The protein ArsC posed a problem common to exposed binding sites: aromatic and aliphatic side chains lay among charged groups and stretches of loop backbone. A binder had to cover the nonpolar surface while leaving the polar groups with partners or access to water.

Target sequence: MEKKIKVLFVCVHNSARSQMAEAFLNELGSEFFFAESAGLEAGTLNPLAVAVMKEEGIDISNNKTKSAFDFFKQGKLYHYVITVCDESSKERCPLFPGITKRIHWSFDDPSSLTGSEEEKLEKTRQIRDHIKAAVEDFIRNVK

The starting design was a helical minibinder of 65 residues: GEREIKRLAKRLARKYKKQGYPEEDTVMRSMQGLEEYLERNGLPPFSREQHDNLIDFIEAFLRSQ

Structure prediction before any mutation:
Amino acid sequence: MEKKIKVLFVCVHNSARSQMAEAFLNELGSEFFFAESAGLEAGTLNPLAVAVMKEEGIDISNNKTKSAFDFFKQGKLYHYVITVCDESSKERCPLFPGITKRIHWSFDDPSSLTGSEEEKLEKTRQIRDHIKAAVEDFIRNVK
Amino acid sequence: GEREIKRLAKRLARKYKKQGYPEEDTVMRSMQGLEEYLERNGLPPFSREQHDNLIDFIEAFLRSQ
Repeated sequence: MEKKIKVLFVCVHNSARSQMAEAFLNELGSEFFFAESAGLEAGTLNPLAVAVMKEEGIDISNNKTKSAFDFFKQGKLYHYVITVCDESSKERCPLFPGITKRIHWSFDDPSSLTGSEEEKLEKTRQIRDHIKAAVEDFIRNVK
Repeated sequence: GEREIKRLAKRLARKYKKQGYPEEDTVMRSMQGLEEYLERNGLPPFSREQHDNLIDFIEAFLRSQ
């Protein structure tokens, strides 16, 4: 099948959560899906996200953070837009305009973590596991 | 018409700017609000040209504020 279901993951900075979701969907669902990610305020790739994804055998160290506004101005279209924010915090939830199927995921933001480096790594690992599970469920439910 | 769409565009842009959204986010949210207006009123979606012109209009409006 030449055409895949196109999915955009959007978070605020495109530094961690949307990067991990993109990588998991492309790794686990590449037969049926093509995923991209972007941020409202594109930041810097989060080294904690790089580290925990490497534990899964997935290298995102060379990924770039990308602007959602640039994608929007380019006229990029997706079958699904999955927005990511932490609804339990004051984090601004992203929006990407268009006629698309919209899904909202709530995950903690690794860039806002405090504590020792080991504590931040462990918390990021937990966030990664939650994102992986959500991606697996998405693959299972979207035919 | 076009005049009503531009009035709504300015109103949406002011609203989101007052809420503290950055310019690019304000433009995107304003465009979504305009598309929702079209849908609510049974109007066809914007053409690519209309869409791009409205983005430019909103950007220019925000920079003039």

All structures here were computed, so every effect on binding is a prediction rather than a measurement. Each step edited the binder, beginning from the best design so far.

## Step 1: E24F

Consider E24F, which replaced a glutamate in the binder's second helix that rested against target F69. Relative to the starting design, predicted affinity was sharply lowered. No reliable binding arrangement emerged, so there were no new contacts to inspect. A rigid ring may not have fitted where a flexible chain had.

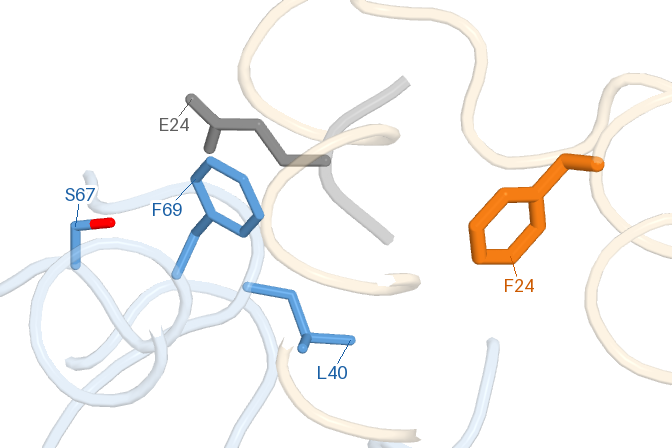
E24F is laid onto the earlier design's pose, with the old side chain gray, the new one orange, and target L40, S67 and F69 blue. These views use one predicted model apiece and draw its polar contacts as dashes; only those that persist from model to model count as bonds in the text.

## Step 2: P22W and E59F

Binder P22, in a loop, grazed target E41, while E59, in the third helix, formed a salt bridge with target K73. Introduced together, P22W and E59F compromised predicted affinity. The tryptophan lay against target V12, L40 and E41, and the phenylalanine against F69. These added contacts did not explain the decline, and neither edit could be blamed alone.

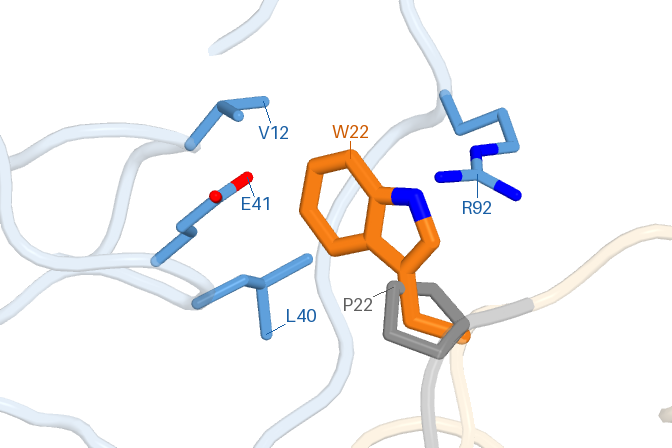
P22W is shown with target V12, L40, E41 and R92.

## Step 3: R48K

R48K shortened a third-helix side chain that hydrogen-bonded to the backbone of target K73. With this edit, the modelled complex seemed just as tightly bound, and the starting design was retained. The lysine found no lasting partner, and binder E59 lost its salt bridge, suggesting that neither polar link contributed much here.

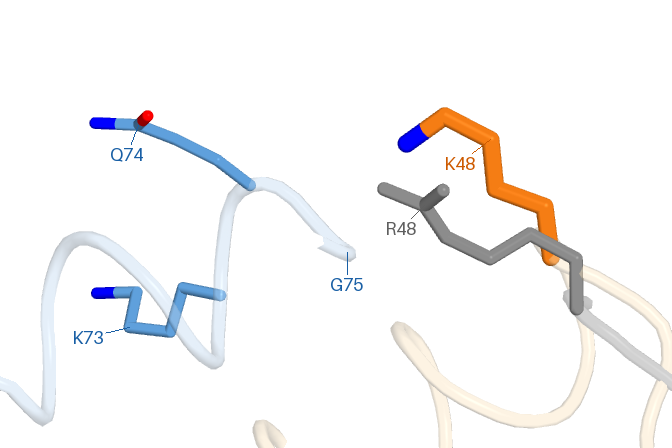
R48K is shown with target K73, Q74 and G75.

## Step 4: D25A and V27L

Consider D25A and V27L in the second helix, where the aspartate brushed target L40 and the valine sat against F69. Predicted affinity fell far below that of the starting design. The binder could not be placed with confidence, leaving open whether the lost carboxylate, the larger leucine or both were responsible.

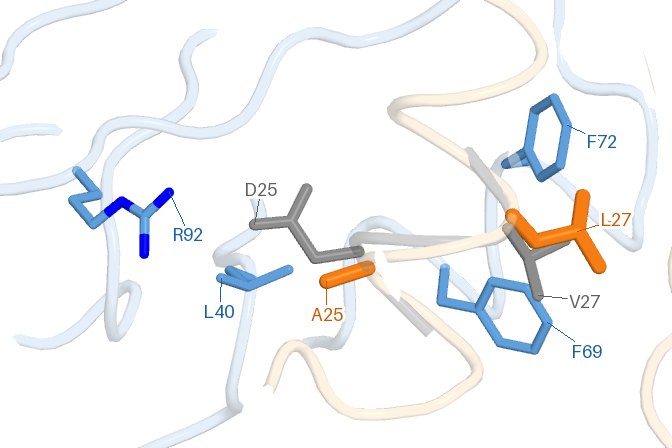
V27L and D25A are shown with target L40, F69, F72 and R92.

## Step 5: D25E

D25E added a methylene group to the aspartate that had only skimmed target L40. Introduced into the binder, it improved predicted affinity and was carried forward. The glutamate lay along target L40 and R92 and formed a salt bridge with the latter, so its extra reach was the likely benefit.

Elsewhere, binder E35 met target P97 and took over from binder Q32 in hydrogen-bonding to the backbone of target G98. Binder R29, however, now sat near the like charge of target R92.

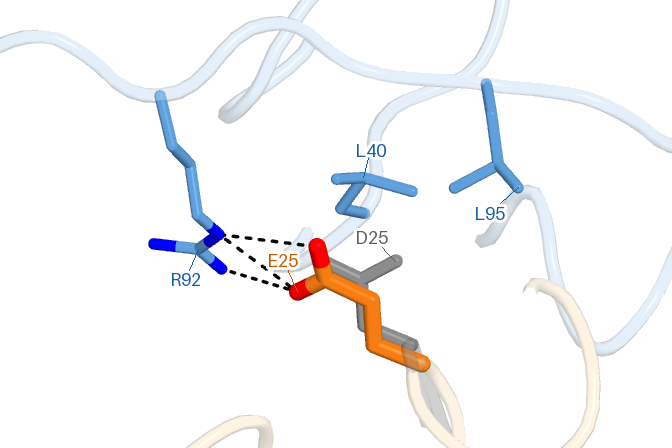
D25E is shown with target L40, R92 and L95.

## Step 6: R29L and D52Q

Besides lying near target R92, binder R29 hydrogen-bonded to the backbone of target C93 and leaned on L95. Binder D52, in the third helix, hardly reached target K73. With R29L and D52Q, the modelled complex seemed much more loosely bound.

The leucine kept only the L95 contact, and the glutamine made no persistent one. Binder Q32, E35 and R48 also lost contacts with target L95, P97 and Q74, respectively. The disturbance apparently spread across the interface, but its source was not isolated.

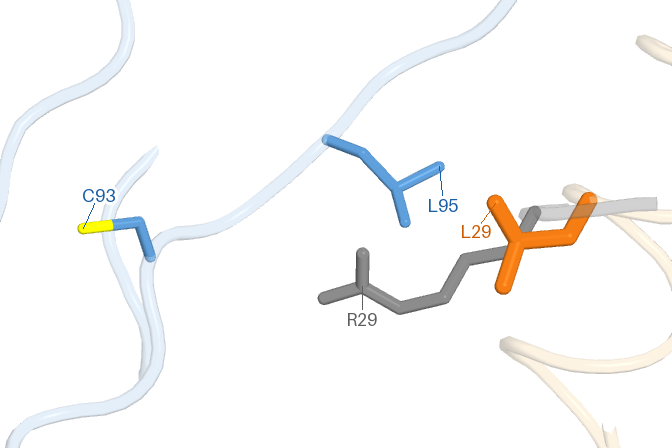
R29L is shown with target C93 and L95.

## Step 7: V27L

Consider V27L alone, which enlarged the valine beside target F69. Relative to the best design so far, predicted affinity was lowered. The leucine reached target F72 as well as F69, but binder R48 lost its hydrogen bond to the backbone of target Q74. The extra bulk may have shifted the binder, and may also have contributed to the loss in step 4.

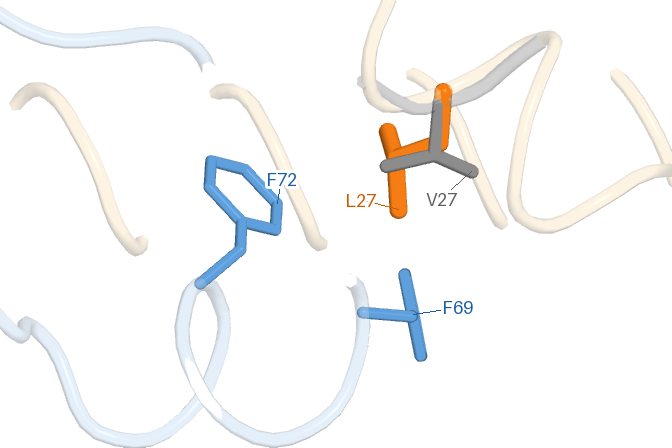
V27L is shown with target F69 and F72.

## Step 8: M28W

M28W replaced a second-helix methionine nestled among target A68, F69, F72 and P97. Once introduced, it severely compromised predicted affinity, and no dependable pose was found. Methionine can bend to fit an irregular hollow, whereas the broad, rigid indole was probably too large for this one.

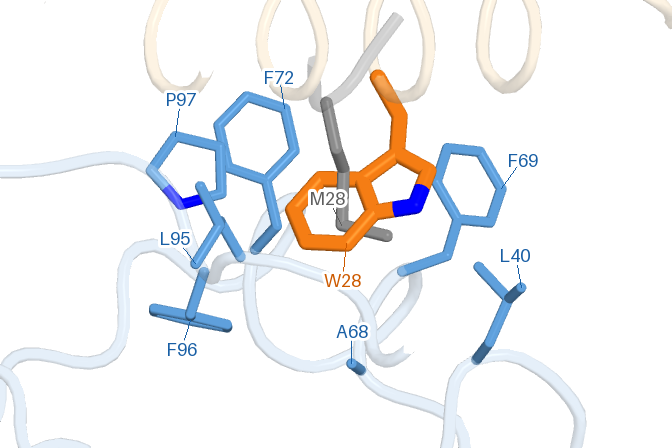
M28W is shown with target L40, A68, F69, F72, L95, F96 and P97.

## Step 9: E24F

E24F again replaced the glutamate against target F69, this time in a binder carrying D25E. With this edit, the modelled complex seemed far more loosely bound, and its geometry was again uncertain. The repetition suggested that the ring suited this position poorly whichever acidic residue lay next door.

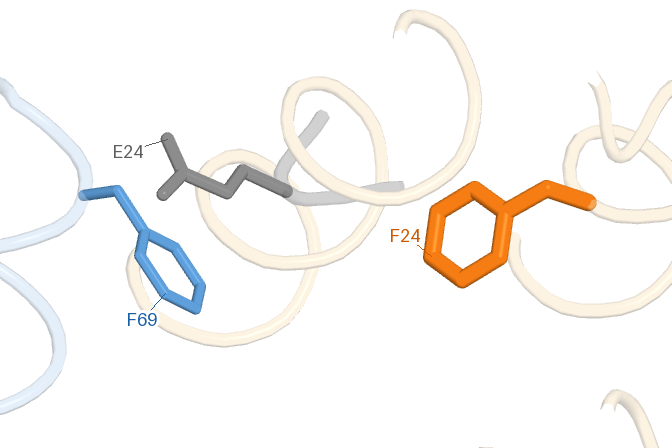
E24F is laid onto the earlier design's pose beside target F69.

## Step 10: E35D

Consider E35D, which shortened a second-helix glutamate that covered target P97 and G98 and hydrogen-bonded to the G98 backbone. Predicted affinity was neither appreciably raised nor lowered, and glutamate stayed. The aspartate gave up the packing but preserved the hydrogen bond, which may have been the more useful interaction.

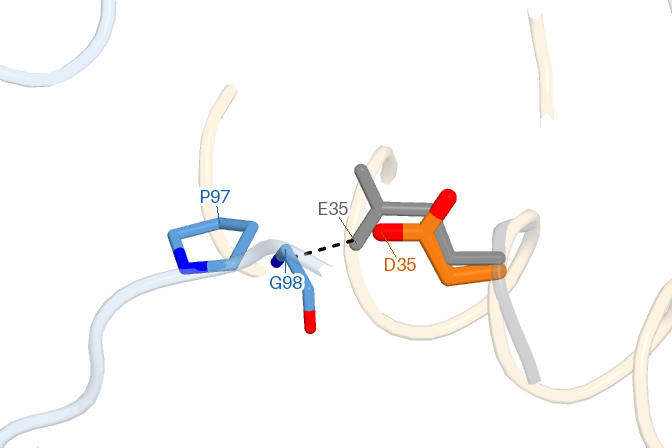
E35D is shown with target P97 and G98.

## Step 11: E59L

E59L removed the carboxylate paired with target K73. Introduced into the binder, it improved predicted affinity and was kept. The leucine only grazed target F69, and binder R29 no longer crowded the positive charge of target R92.

These contacts did not fully explain the gain. Exposed salt bridges often contribute little because water competes for both charges, and leucine may have suited the helix. The result also made the lost bridge an unlikely explanation for step 2.

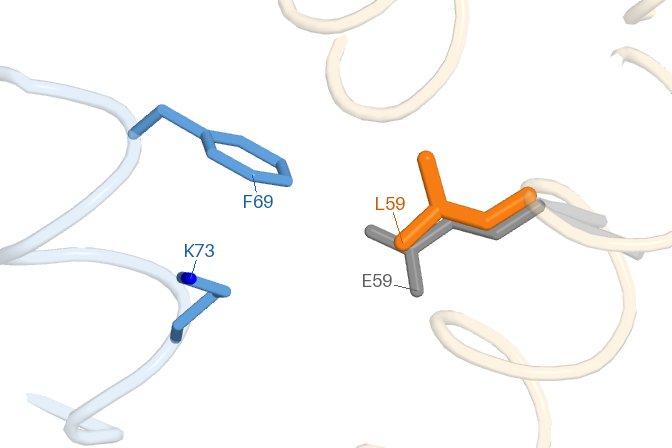
E59L is shown with target F69 and K73.

## Step 12: M31Y and E39I

M31Y and E39I both altered the second helix, where the methionine touched target F72 and the glutamate had no regular target partner. With these edits, the modelled complex seemed more tightly bound, and both were carried forward.

The tyrosine spanned target F72 and P97, while the isoleucine and binder E35 both met target I99. Binder E25 was no longer close to the like charge of target E41, although binder Q32 lost its hydrogen bond to target R102. Wider nonpolar coverage plausibly helped, but the credit belonged to the pair.

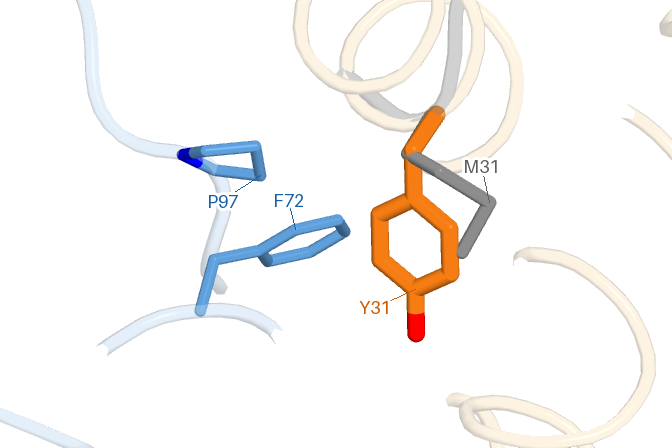
M31Y is shown with target F72 and P97.

## Step 13: Y31V

Consider Y31V, which exchanged the ring spanning target F72 and P97 for a small branched side chain. Relative to the best design so far, predicted affinity was reduced. The valine reached only F72. Binder M28 lost touch with target A68, and binder E35 no longer lay against target P97 and G98. The tyrosine's reach therefore appeared to help seat its neighbours too.

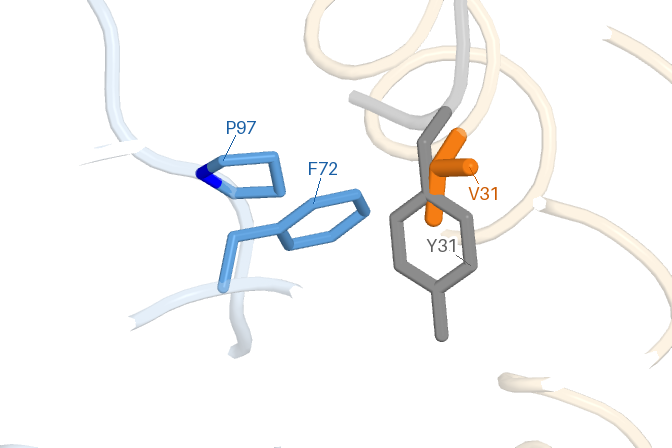
Y31V is shown with target F72 and P97.

## Step 14: M28S and R48E

Binder M28 filled the space among target A68, F69, F72 and P97, while binder R48 hydrogen-bonded to the backbone of target K73 and Q74. Introduced together, M28S and R48E greatly compromised predicted affinity.

The serine retained only P97, the glutamate held no stable contact, and binder Y31 and E35 lost packing. New contacts from binder Q32 and H51 did not compensate. An underfilled hydrophobic hollow was a likely cause, though the charge reversal could also have mattered.

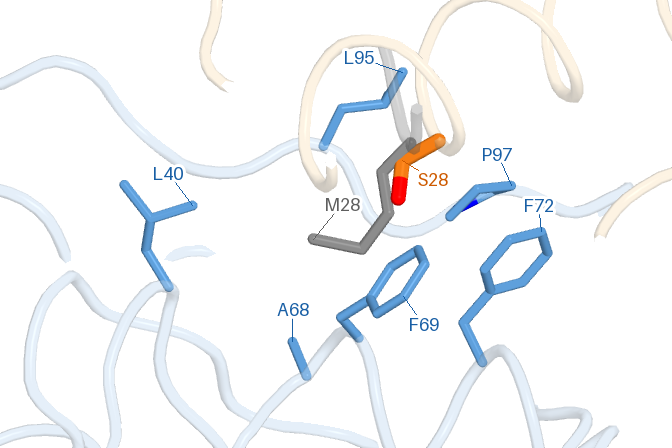
M28S is shown with target L40, A68, F69, F72, L95 and P97.

## Step 15: R29W

R29W replaced the arginine that bonded to the backbone of target C93 and rested on L95. With this edit, the modelled complex seemed about as tightly bound, so arginine remained. The tryptophan kept the L95 contact without the hydrogen bond, while binder Q32 regained its bond to target R102. The C93 bond thus seemed dispensable, and its loss alone probably did not account for step 6.

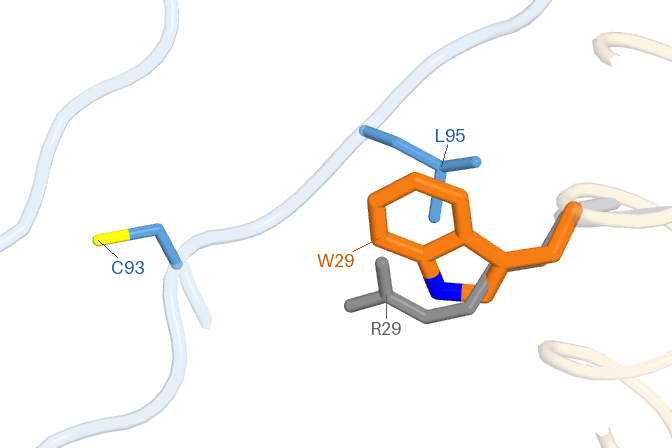
R29W is shown with target C93 and L95.

## Step 16: E24K and S30T

E24K reversed the charge beside target F69, and S30T altered a second-helix serine with no consistent target contact. Introduced into the binder, the pair roughly conserved predicted affinity and was not adopted. The lysine still lay against F69, and the threonine remained unengaged. Binder position 24 apparently depended more on a flexible chain of methylene groups than on its charge.

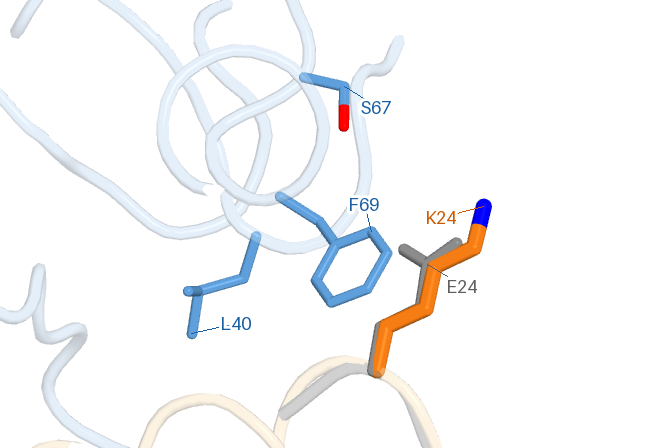
E24K is shown with target L40, S67 and F69.

## The final design

The best design overall carried D25E, M31Y, E39I and E59L. It was predicted to bind far better than the start, through a confidently modelled interface.

Final sequence: GEREIKRLAKRLARKYKKQGYPEEETVMRSYQGLEEYLIRNGLPPFSREQHDNLIDFILAFLRSQ

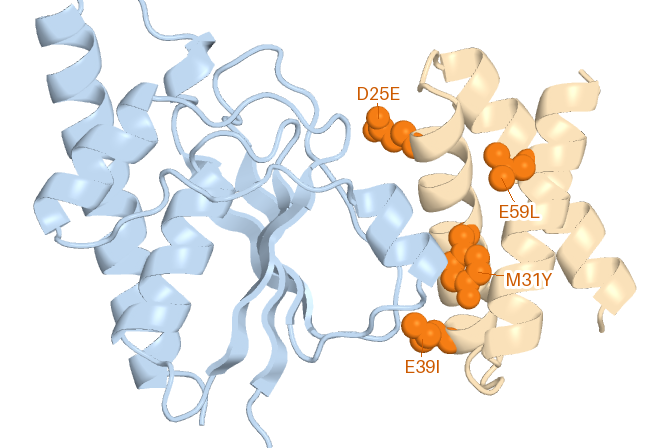
The final complex is shown with the target pale blue, the binder pale orange, and the side chains that differ from the start as orange spheres.

The predictions favored a binder whose second helix covered the nonpolar surface around target F69, F72 and P97. On the binder, this meant a flexible methionine at 28, a compact valine at 27, a tyrosine at 31 and a slender chain of either charge at 24. Binder H51 and I55 added packing against target F72 from the third helix, although neither was varied.

Around that center, the predictions favored glutamate at binder position 25, long enough to pair with target R92, and leucine over glutamate at 59. Isoleucine at 39, against target I99, was favored in company with the tyrosine. Either acidic residue served at binder position 35, as did arginine or tryptophan at 29 and arginine or lysine at 48.

The binder edits to avoid were phenylalanine at 24, leucine at 27, tryptophan at 28 and valine at 31, along with the pairs P22W with E59F, R29L with D52Q, and M28S with R48E. Across the series, predicted binding appeared to depend more on how well each side chain fitted than on preserving every polar contact.